Minibinder design against a starvation-inducible DNA-binding protein

Target, a starvation-inducible DNA-binding protein from Actinomycetes: MNAKTTSEVSGKDVAKVLQPVLVDLVGLAQNGKQLHWHVRGRYFLPVHERLDVVIDDAREFADTVAERLVALDVAADGRPATVATTTNLPEVAPGFTSDDKVVGAVVDQLDATIARARTAMEALETTDPVSQDIVIEALRALEKHRWMFAAQLG

Starting binder, 74 residues in three helices: SFRERFKERASSQWEVLLEVVAIGDEEMDELYEELNDLGYEFYYTDDEEEKEEAAEAFLEVAEELEELIEEAKQ

Here is the predicted structure of the unmutated complex.
């Protein structure tokens, strides 16, 4: 059994599942930053600081996903209008937000991101295991973040 | 720099929170609230001297809290 080379992988089939993951990661970073700017309360500092870790990871994984698509000769689309219209992420309320509500919102953002990434992971097992590996790495980080934030909900 | 020292200590405050909650000591809770207030002041004061003062106070209180946590875990 021979492993597929990059030229043998269907970039269009990979894009059907990776493009949704890309927009959710871009959205997660931006929604995370919105919450980071507006969090208030007795747990301000740990939430404020940990959100930047989530945001940095989301941006790094978005870059990796986008560059994987480009390596397969498929254009990625992370433009703000595309993210706004095609993301699965729930809306984030504007304005100052108490720490307990921020924690809940972050868990909701992560749950939506994780759900679609897991769908992609399943589809990629046969389509492109190299792309699957990228999604698995993102999932490990996102699920760890989800666990950390969910512990604060008690 | 005071900013680097602040950021290094602030980055671990989630883990510190988990320990403070697990122990449940009233003095630790009060110190943690003080750390949170100093962190907010550090980020949102527009005066450099006040920012440095908040960072230095934060570091001092963080050390005191860590000592209490270590003693409680013995």
């Amino acid at each position: 059994m021979n492993a597929k080379t990059t030229s043998e992988v269907s970039g269009k089939d990979v894009a059907k599942v990776l493009q949704p993951v890309l927009v959710d990661l871009v959205g997660l970073a931006q929604n995370g930053k919105q919450l980071h700017w507006h969090v208030r309360g007795r747990y301000f500092l740990p939430v404020h600081e940990r959100l930047d870790v989530v945001i940095d990871d989301a941006r790094e994984f978005a870059d990796t996903v986008a560059e994987r698509l480009v390596a397969l000769d498929v254009a990625a689309d992370g433009r703000p209008a595309t993210v706004a219209t095609t993301t699965n992420l729930p809306e984030v309320a504007p304005g100052f937000t108490s720490d307990d509500k921020v924690v809940g919102a972050v868990v909701d953002q992560l749950d939506a991101t994780i759900a679609r990434a897991r769908t992609a992971m399943e589809a990629l097992e046969t389509t492109d295991p190299v792309s699957q590996d990228i999604v698995i790495e993102a999932l490990r980080a996102l699920e760890k973040h989800r666990w950390m934030f969910a512990a604060q909900l008690g | 720099s005071f900013r680097e020292r602040f950021k290094e200590r602030a980055s671990s405050q989630w883990e510190v929170l988990l320990e403070v909650v697990a122990i449940g000591d009233e003095e630790m809770d009060e110190l943690y609230e003080e750390l949170n207030d100093l962190g907010y002041e550090f980020y949102y004061t527009d005066d450099e001297e006040e920012k440095e003062e908040a960072a230095e106070a934060f570091l001092e209180v963080a050390e005191e809290l860590e000592e209490l946590i270590e003693e409680a875990k013995q």

The site runs from a target loop (Gly41, Arg42, Tyr43) into the helix that follows (Phe44 to Arg50), and takes in Met148, Phe149, Ala151 and Gln152 from another helix. It mixes exposed nonpolar side chains with charged ones. The binder meets it mainly with its first two helices.

All structures and binding outcomes here are computed predictions, not measurements. Each round mutates the template, the best design so far, and is compared with it.

Round 1. Y43H is predicted to be unfavorable for binding. In helix 2 of the binder, Tyr43 packs against target Phe44, His48 and Glu49 and hydrogen-bonds to Glu49. Histidine keeps the bond and the first two contacts but no longer packs on Glu49. The smaller, more polar ring probably covers this patch less well. The template keeps tyrosine.

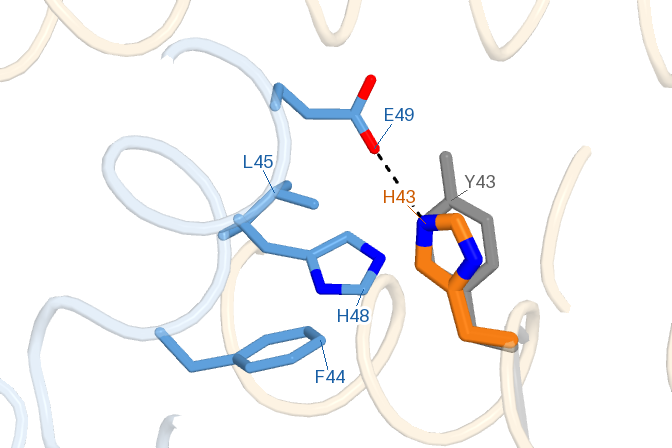
Y43H beside target Phe44, Leu45, His48 and Glu49, with the old side chain in gray, the new one in orange and target residues in blue. Dashes in these pictures mark polar contacts in a single prediction; some don't hold up in repeat predictions, and the text doesn't count them.

Round 2. For the W14Y+Y40L variant, predicted binding deteriorates. Binder Trp14, in helix 1, lies against target Pro46, Val47, Arg50, Met148, Phe149 and Gln152. Tyrosine keeps these partners and adds hydrogen bonds to the backbone of Met148 and Phe149. Binder Leu40 packs on target Phe44 as Tyr40 does, and binder Glu15 and Leu18 newly reach target Met148 and Ala151, respectively. The contacts do not explain the decline, and neither mutation is kept.

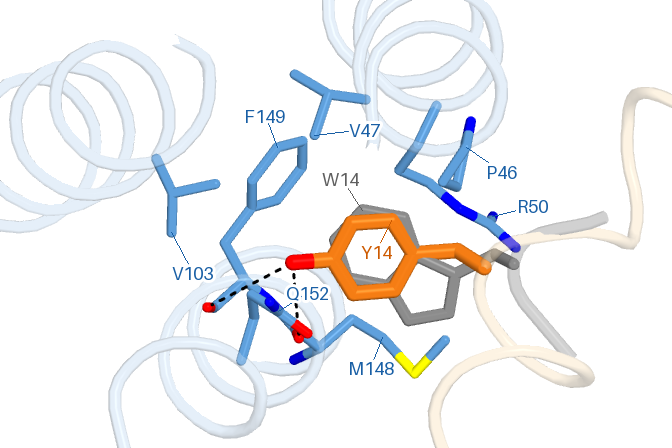
W14Y among target Pro46, Val47, Arg50, Met148, Phe149 and Gln152.

Round 3. N36S+Y40V, when placed in the template, shifts predicted binding sharply downward. In the template, binder Asn36 hydrogen-bonds to the backbone of target Gly41, Arg42, Phe44 and Leu45, and both it and binder Tyr40 pack on Phe44. The variant has no reliable docked model. Shortening both helix 2 side chains may loosen the hold on the loop, and the pair is dropped.

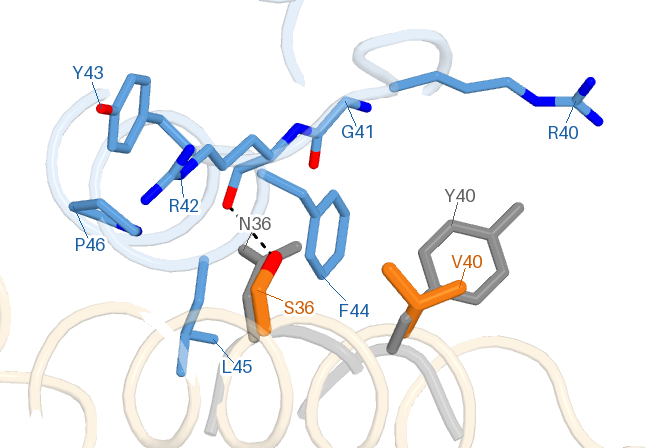
N36S+Y40V beside the target stretch from Arg40 to Pro46.

Round 4. On this prediction, A10R+L18E would make binding much weaker. Binder Ala10 sits against target Leu45 and Glu49, while binder Leu18 only grazes Gln152. No dependable complex emerges. Arginine may be too bulky for the alanine's space despite the nearby acid, or glutamate may be a poor fit at the edge of the site. The two effects cannot be separated, and the template stands.

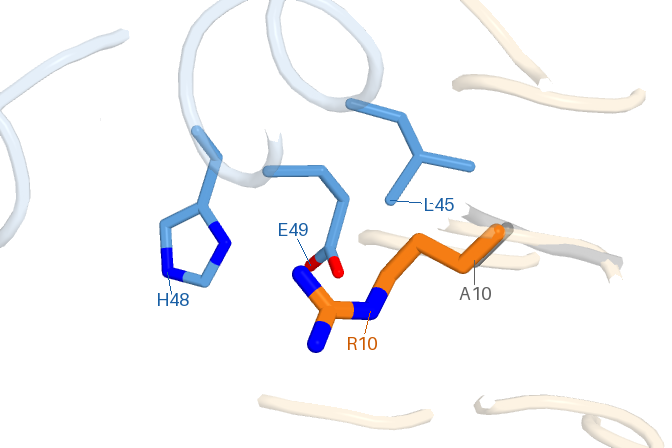
A10R, laid onto the earlier design's pose, near target Leu45, His48 and Glu49.

Round 5. Predicted binding after N36S+Y40A deteriorates severely. Alanine strips away the ring that binder Tyr40 lays on target Phe44, and again the binder finds no convincing placement. The mutation shared with round 3 casts suspicion on N36S, although both variants also shrink position 40. Neither change is adopted.

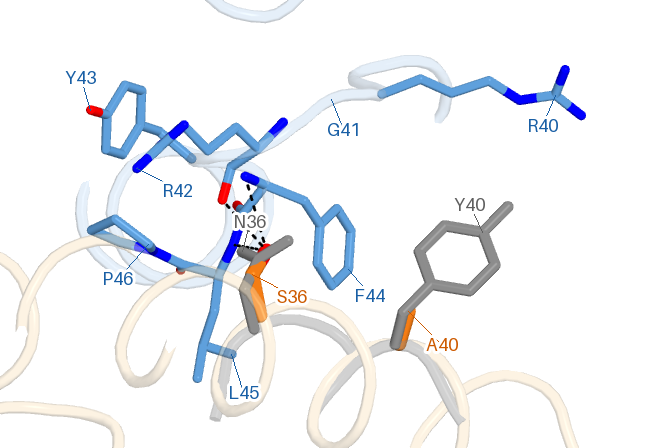
N36S+Y40A with target residues Arg40 to Pro46.

Round 6. Against the template, Y32L is predicted to leave binding about unchanged. Binder Tyr32, in helix 2, packs on target Pro46, whereas leucine makes no consistent contact. The salt bridge from binder Lys7 to target Glu49 also disappears. Neither interaction seems essential here, but with no gain the template stays as it is.

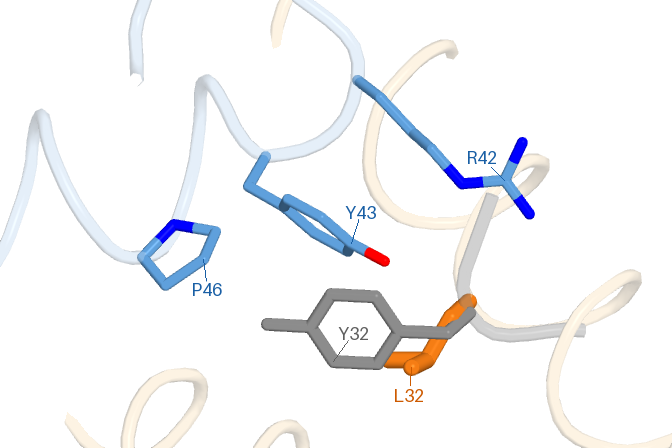
Y32L near target Arg42, Tyr43 and Pro46.

Round 7. W14E+F58L is predicted to be highly unfavorable for binding. It replaces the binder's broadly packed Trp14 with a charged side chain and trims Phe58, which reaches from helix 3 to target Leu45. The complex cannot be modelled with confidence. A carboxylate among target Pro46, Val47, Met148 and Phe149 is a plausible cause, even with Arg50 nearby, but F58L may contribute. Both are discarded.

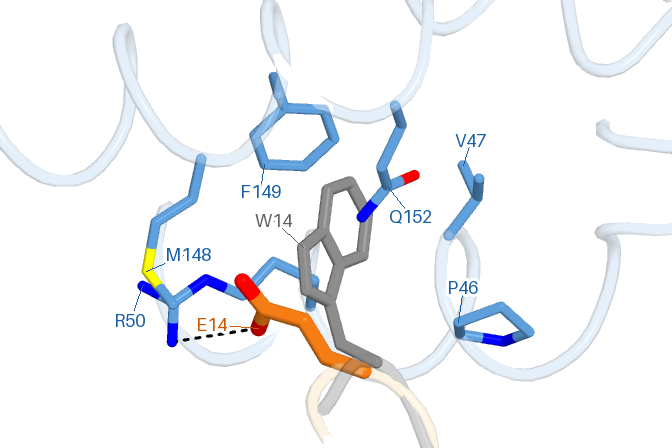
W14E facing target Pro46, Val47, Arg50, Met148, Phe149 and Gln152.

Round 8. For the N36S variant, predicted binding deteriorates steeply. As in rounds 3 and 5, no trustworthy pose appears, so this mutation alone is enough to account for those results. In this template the binder apparently relies on the reach of the Asn36 amide to the target's loop backbone. Asparagine stays.

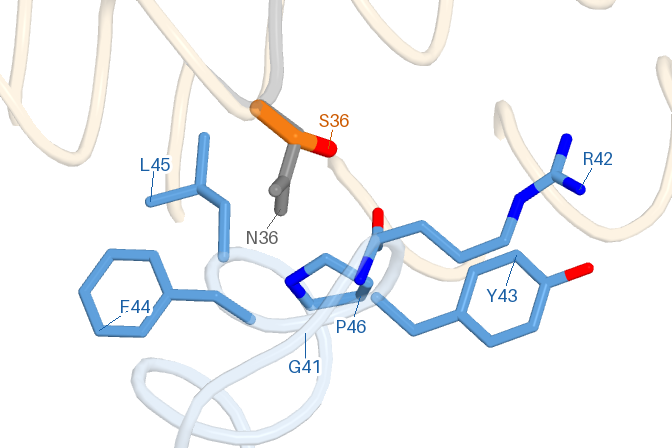
N36S, laid onto the earlier design's pose, beside target Gly41 to Pro46.

Round 9. L17M, when placed in the template, shifts predicted binding favorably. Binder Leu17, in helix 1, packs only on target Tyr43. Methionine keeps that contact and extends to Pro46 and Gln152, so its longer, flexible chain probably helps by bridging the two segments of the site. Binder Tyr32 gains packing on target Tyr43, while the binder's own Tyr43 stops packing on target Glu49. This variant becomes the template.

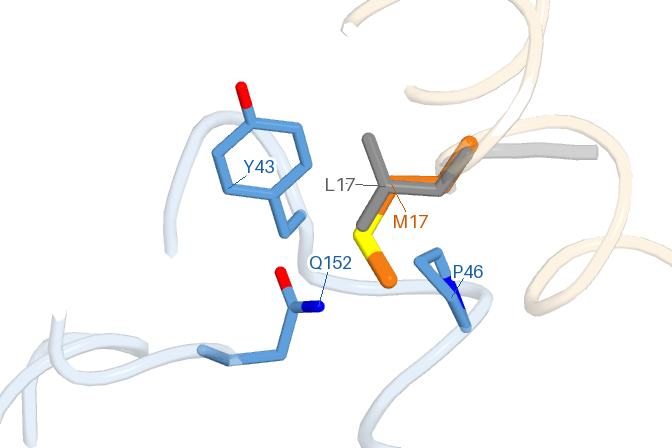
L17M among target Tyr43, Pro46 and Gln152.

Round 10. On this prediction, W14F+Y44W would make binding far weaker. Binder Phe14 keeps the tryptophan's partners except Gln152. Binder Tyr44 packs on target Phe44, but Trp44 makes no lasting contact. Binder Ala10 and Gln13 lose target Leu45, and binder Tyr40 loses a hydrogen bond to target Arg40. These losses seem to outweigh new packing by binder Glu15 on Met148 and Leu18 on Ala151. The pair is not kept.

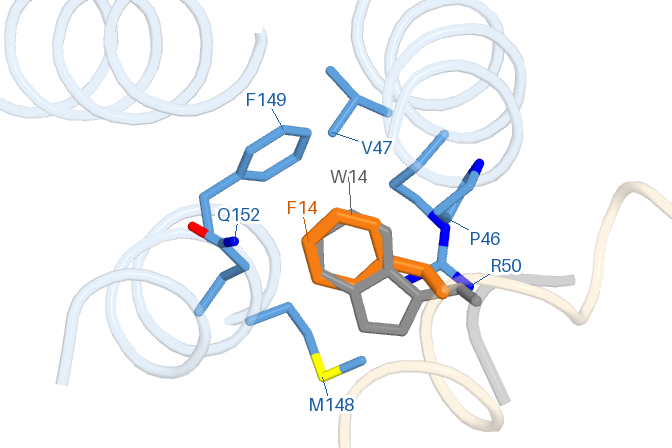
W14F with target Pro46, Val47, Arg50, Met148, Phe149 and Gln152.

Round 11. Predicted binding after W14F+Y32L improves. Binder Phe14 now keeps all the tryptophan's partners, and binder Leu32 holds target Tyr43 while giving up Pro46. Binder Glu15 gains target Met148 and Leu18 gains Ala151 and Gln152, though the Ala10 contact with Leu45 and the Tyr40 bond to Arg40 are lost. The smaller side chains may let helix 1 settle closer to the target's Met148 helix. Neither mutation can take sole credit, but the contrast with round 10 suggests that Trp44 is the problem there or that Phe14 needs Leu32. Both enter the template.

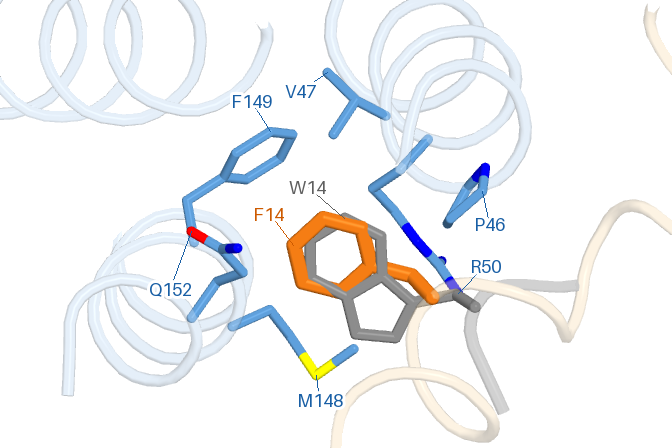
W14F beside target Pro46, Val47, Arg50, Met148, Phe149 and Gln152.

Round 12. Against the template, N36S is predicted to give a better binder. Binder Ser36 loses the asparagine's bond to target Gly41 and its packing on Arg42, but still bonds to the backbone of Arg42, Phe44 and Leu45 and packs on Phe44. Binder Glu26 now forms a salt bridge with Arg42, Asp29 packs on it, and Phe6 reaches Leu45. Binder Tyr44 leaves target Phe44. The reversal from round 8 suggests that the changes at positions 14, 17 and 32 seat the binder so that a shorter side chain can reach the loop. Ser36 is carried forward.

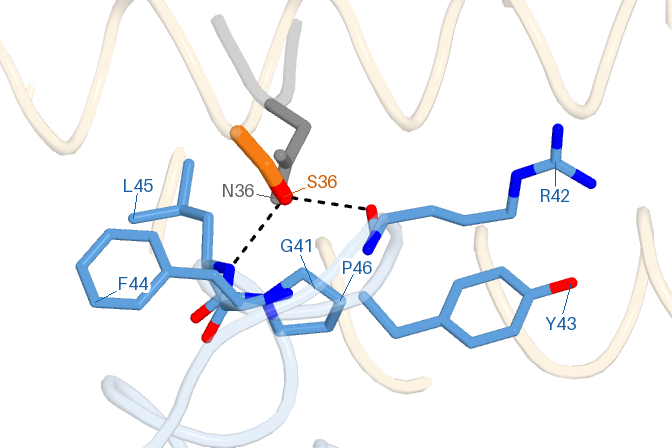
N36S against target Gly41, Arg42, Tyr43, Phe44, Leu45 and Pro46.

Round 13. S11A+L18M is predicted to be strongly unfavorable for binding. Binder position 11 only brushes target Arg50 with either residue. Binder Leu18 packs on target Met148, Ala151 and Gln152, and methionine trades them all for Trp147. Binder Phe14 gains Gln152, but the salt bridge from Glu26 to target Arg42 breaks. The lost leucine packing may matter, though S11A could equally be responsible. The template is unchanged.

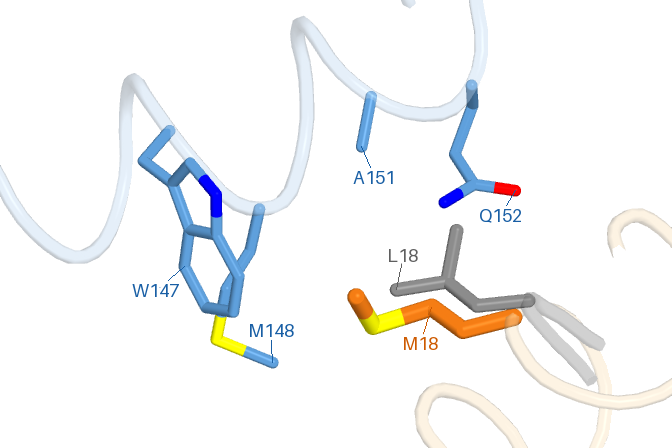
L18M near target Trp147, Met148, Ala151 and Gln152.

Round 14. For the V21F variant, predicted binding deteriorates. Binder Val21, in helix 1, packs on target Tyr43. With phenylalanine the binder docks differently, and the ring lands on Leu45, Pro46 and Glu49. It is probably too large for the valine's place, so valine stays.

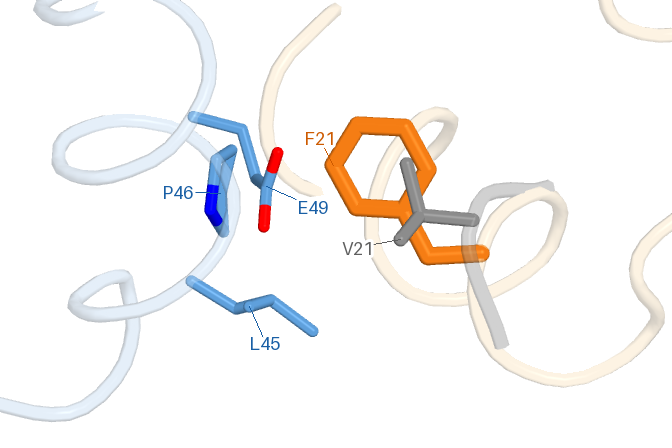
V21F with target Leu45, Pro46 and Glu49, the old binder laid onto the new pose.

Round 15. S11A, when placed in the template, shifts predicted binding far downward. Binder Ser11 makes only glancing contact with target Arg50, and alanine makes equally faint contact with Ala151 and Gln152. Such marginal contacts do not explain so large a drop. S11A alone could account for round 13, which leaves the effect of L18M unresolved. Serine is retained.

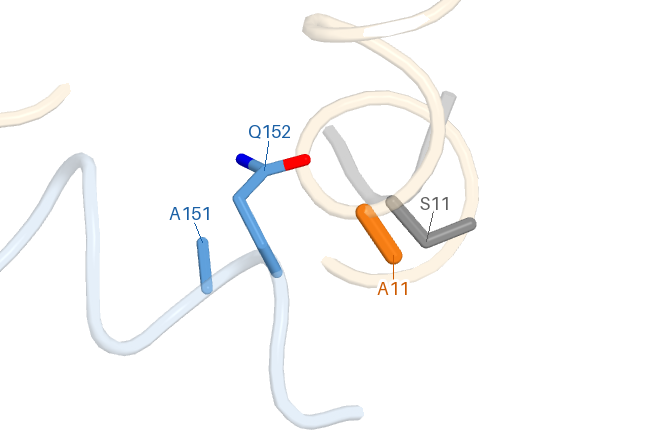
S11A near target Ala151 and Gln152, the old binder laid onto the new pose.

Round 16. On this prediction, G39P would make binding much weaker. Binder Gly39 lies in helix 2, just within reach of target Phe44 and Leu45. With proline there is no credible bound model. Proline lacks a backbone NH and adds a rigid ring, so it probably distorts the helix carrying Ser36, Tyr40 and Tyr43 or crowds the target. It is not adopted.

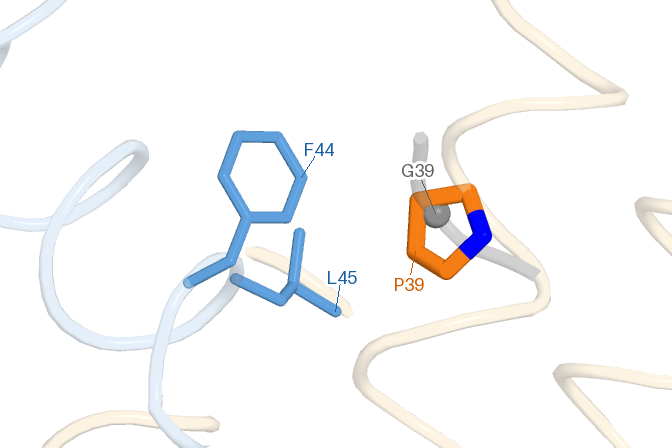
G39P beside target Phe44 and Leu45.

Round 17. Predicted binding after A57T remains comparable. Neither alanine nor threonine at this position in binder helix 3 has a stable contact with the target, which likely explains the tolerance. The template keeps alanine.

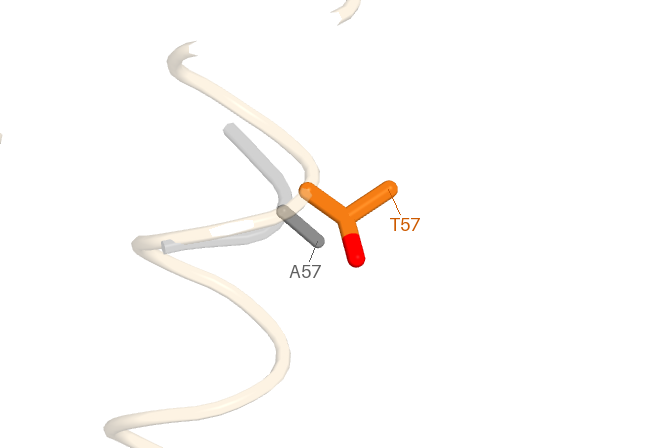
A57T, with no target residue close enough to be drawn.

Round 18. Against the template, L32V is predicted to give a far poorer binder. Binder Leu32 packs on target Tyr43, but valine loses that contact and the pose shifts. Binder Gln13 loses target Pro46, Met17 loses Gln152 and Leu18 loses Met148, while Phe14 gains packing and a backbone hydrogen bond with Gln152. Valine is shorter and less suited to a helix, and may fail to support this template's seating on the loop. Leucine stays.

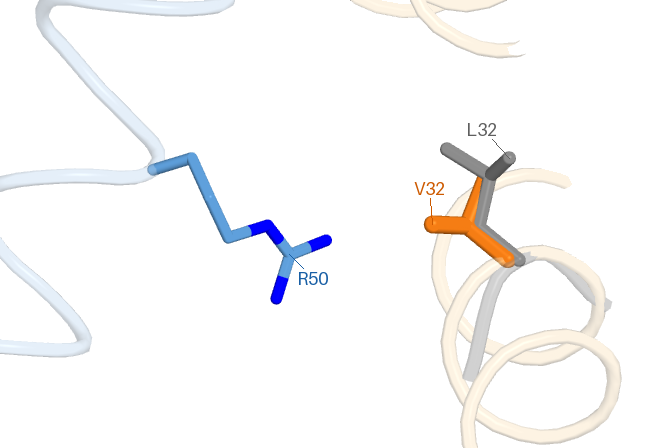
L32V with target Arg50, the old binder laid onto the new pose.

The best design comes from round 12 and carries W14F+L17M+Y32L+N36S. Its interface is modelled with confidence, and it is predicted to bind far better than the starting binder.

Final binder: SFRERFKERASSQFEVMLEVVAIGDEEMDELLEELSDLGYEFYYTDDEEEKEEAAEAFLEVAEELEELIEEAKQ

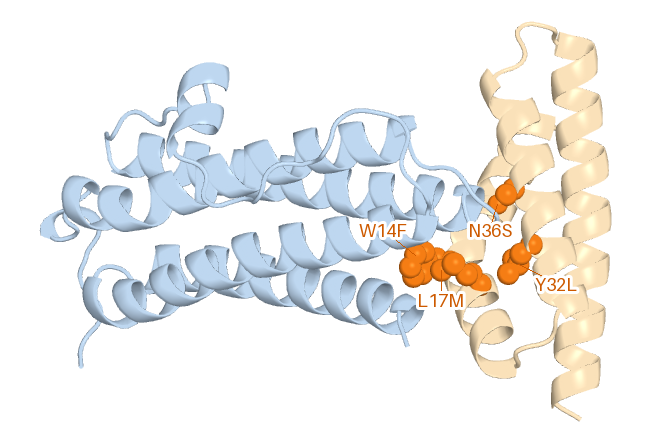
The whole final complex, with the target in pale blue, the binder in pale orange and side chains that differ from the start as orange spheres.

For this target, the predictions favor nonpolar packing from binder helix 1 across both segments of the site. Position 14 takes an aromatic ring against target Pro46, Val47, Arg50, Met148 and Phe149, with phenylalanine favored in combination with Leu32. Flexible Met17 bridges target Tyr43, Pro46 and Gln152, Leu18 covers Met148, Ala151 and Gln152, and compact Val21 sits on target Tyr43. Around them, binder Lys7 pairs with target Glu49 and Glu15 with Arg50, while Phe6 and helix 3's Phe58 cover Leu45.

In helix 2, the predictions favor a hydrogen-bonding side chain at position 36 for the target's loop backbone: asparagine in the starting context, serine once Phe14, Met17 and Leu32 are present. Leu32 packs on target Tyr43, and the acidic Glu26, Asp29 and Glu33 surround Arg42. Binder Tyr40 rests on target Phe44, and binder Tyr43 engages His48 and Glu49.

The predictions disfavor proline at binder position 39, a bulky ring at 21, valine at 32, histidine at 43 and, for unclear reasons, alanine at 11. New charges at 10, 14 and 18, smaller side chains at 40 and tryptophan at 44 are suspect, but appear only in paired mutations. As position 36 shows, a mutation's predicted effect can reverse once other parts of the interface change.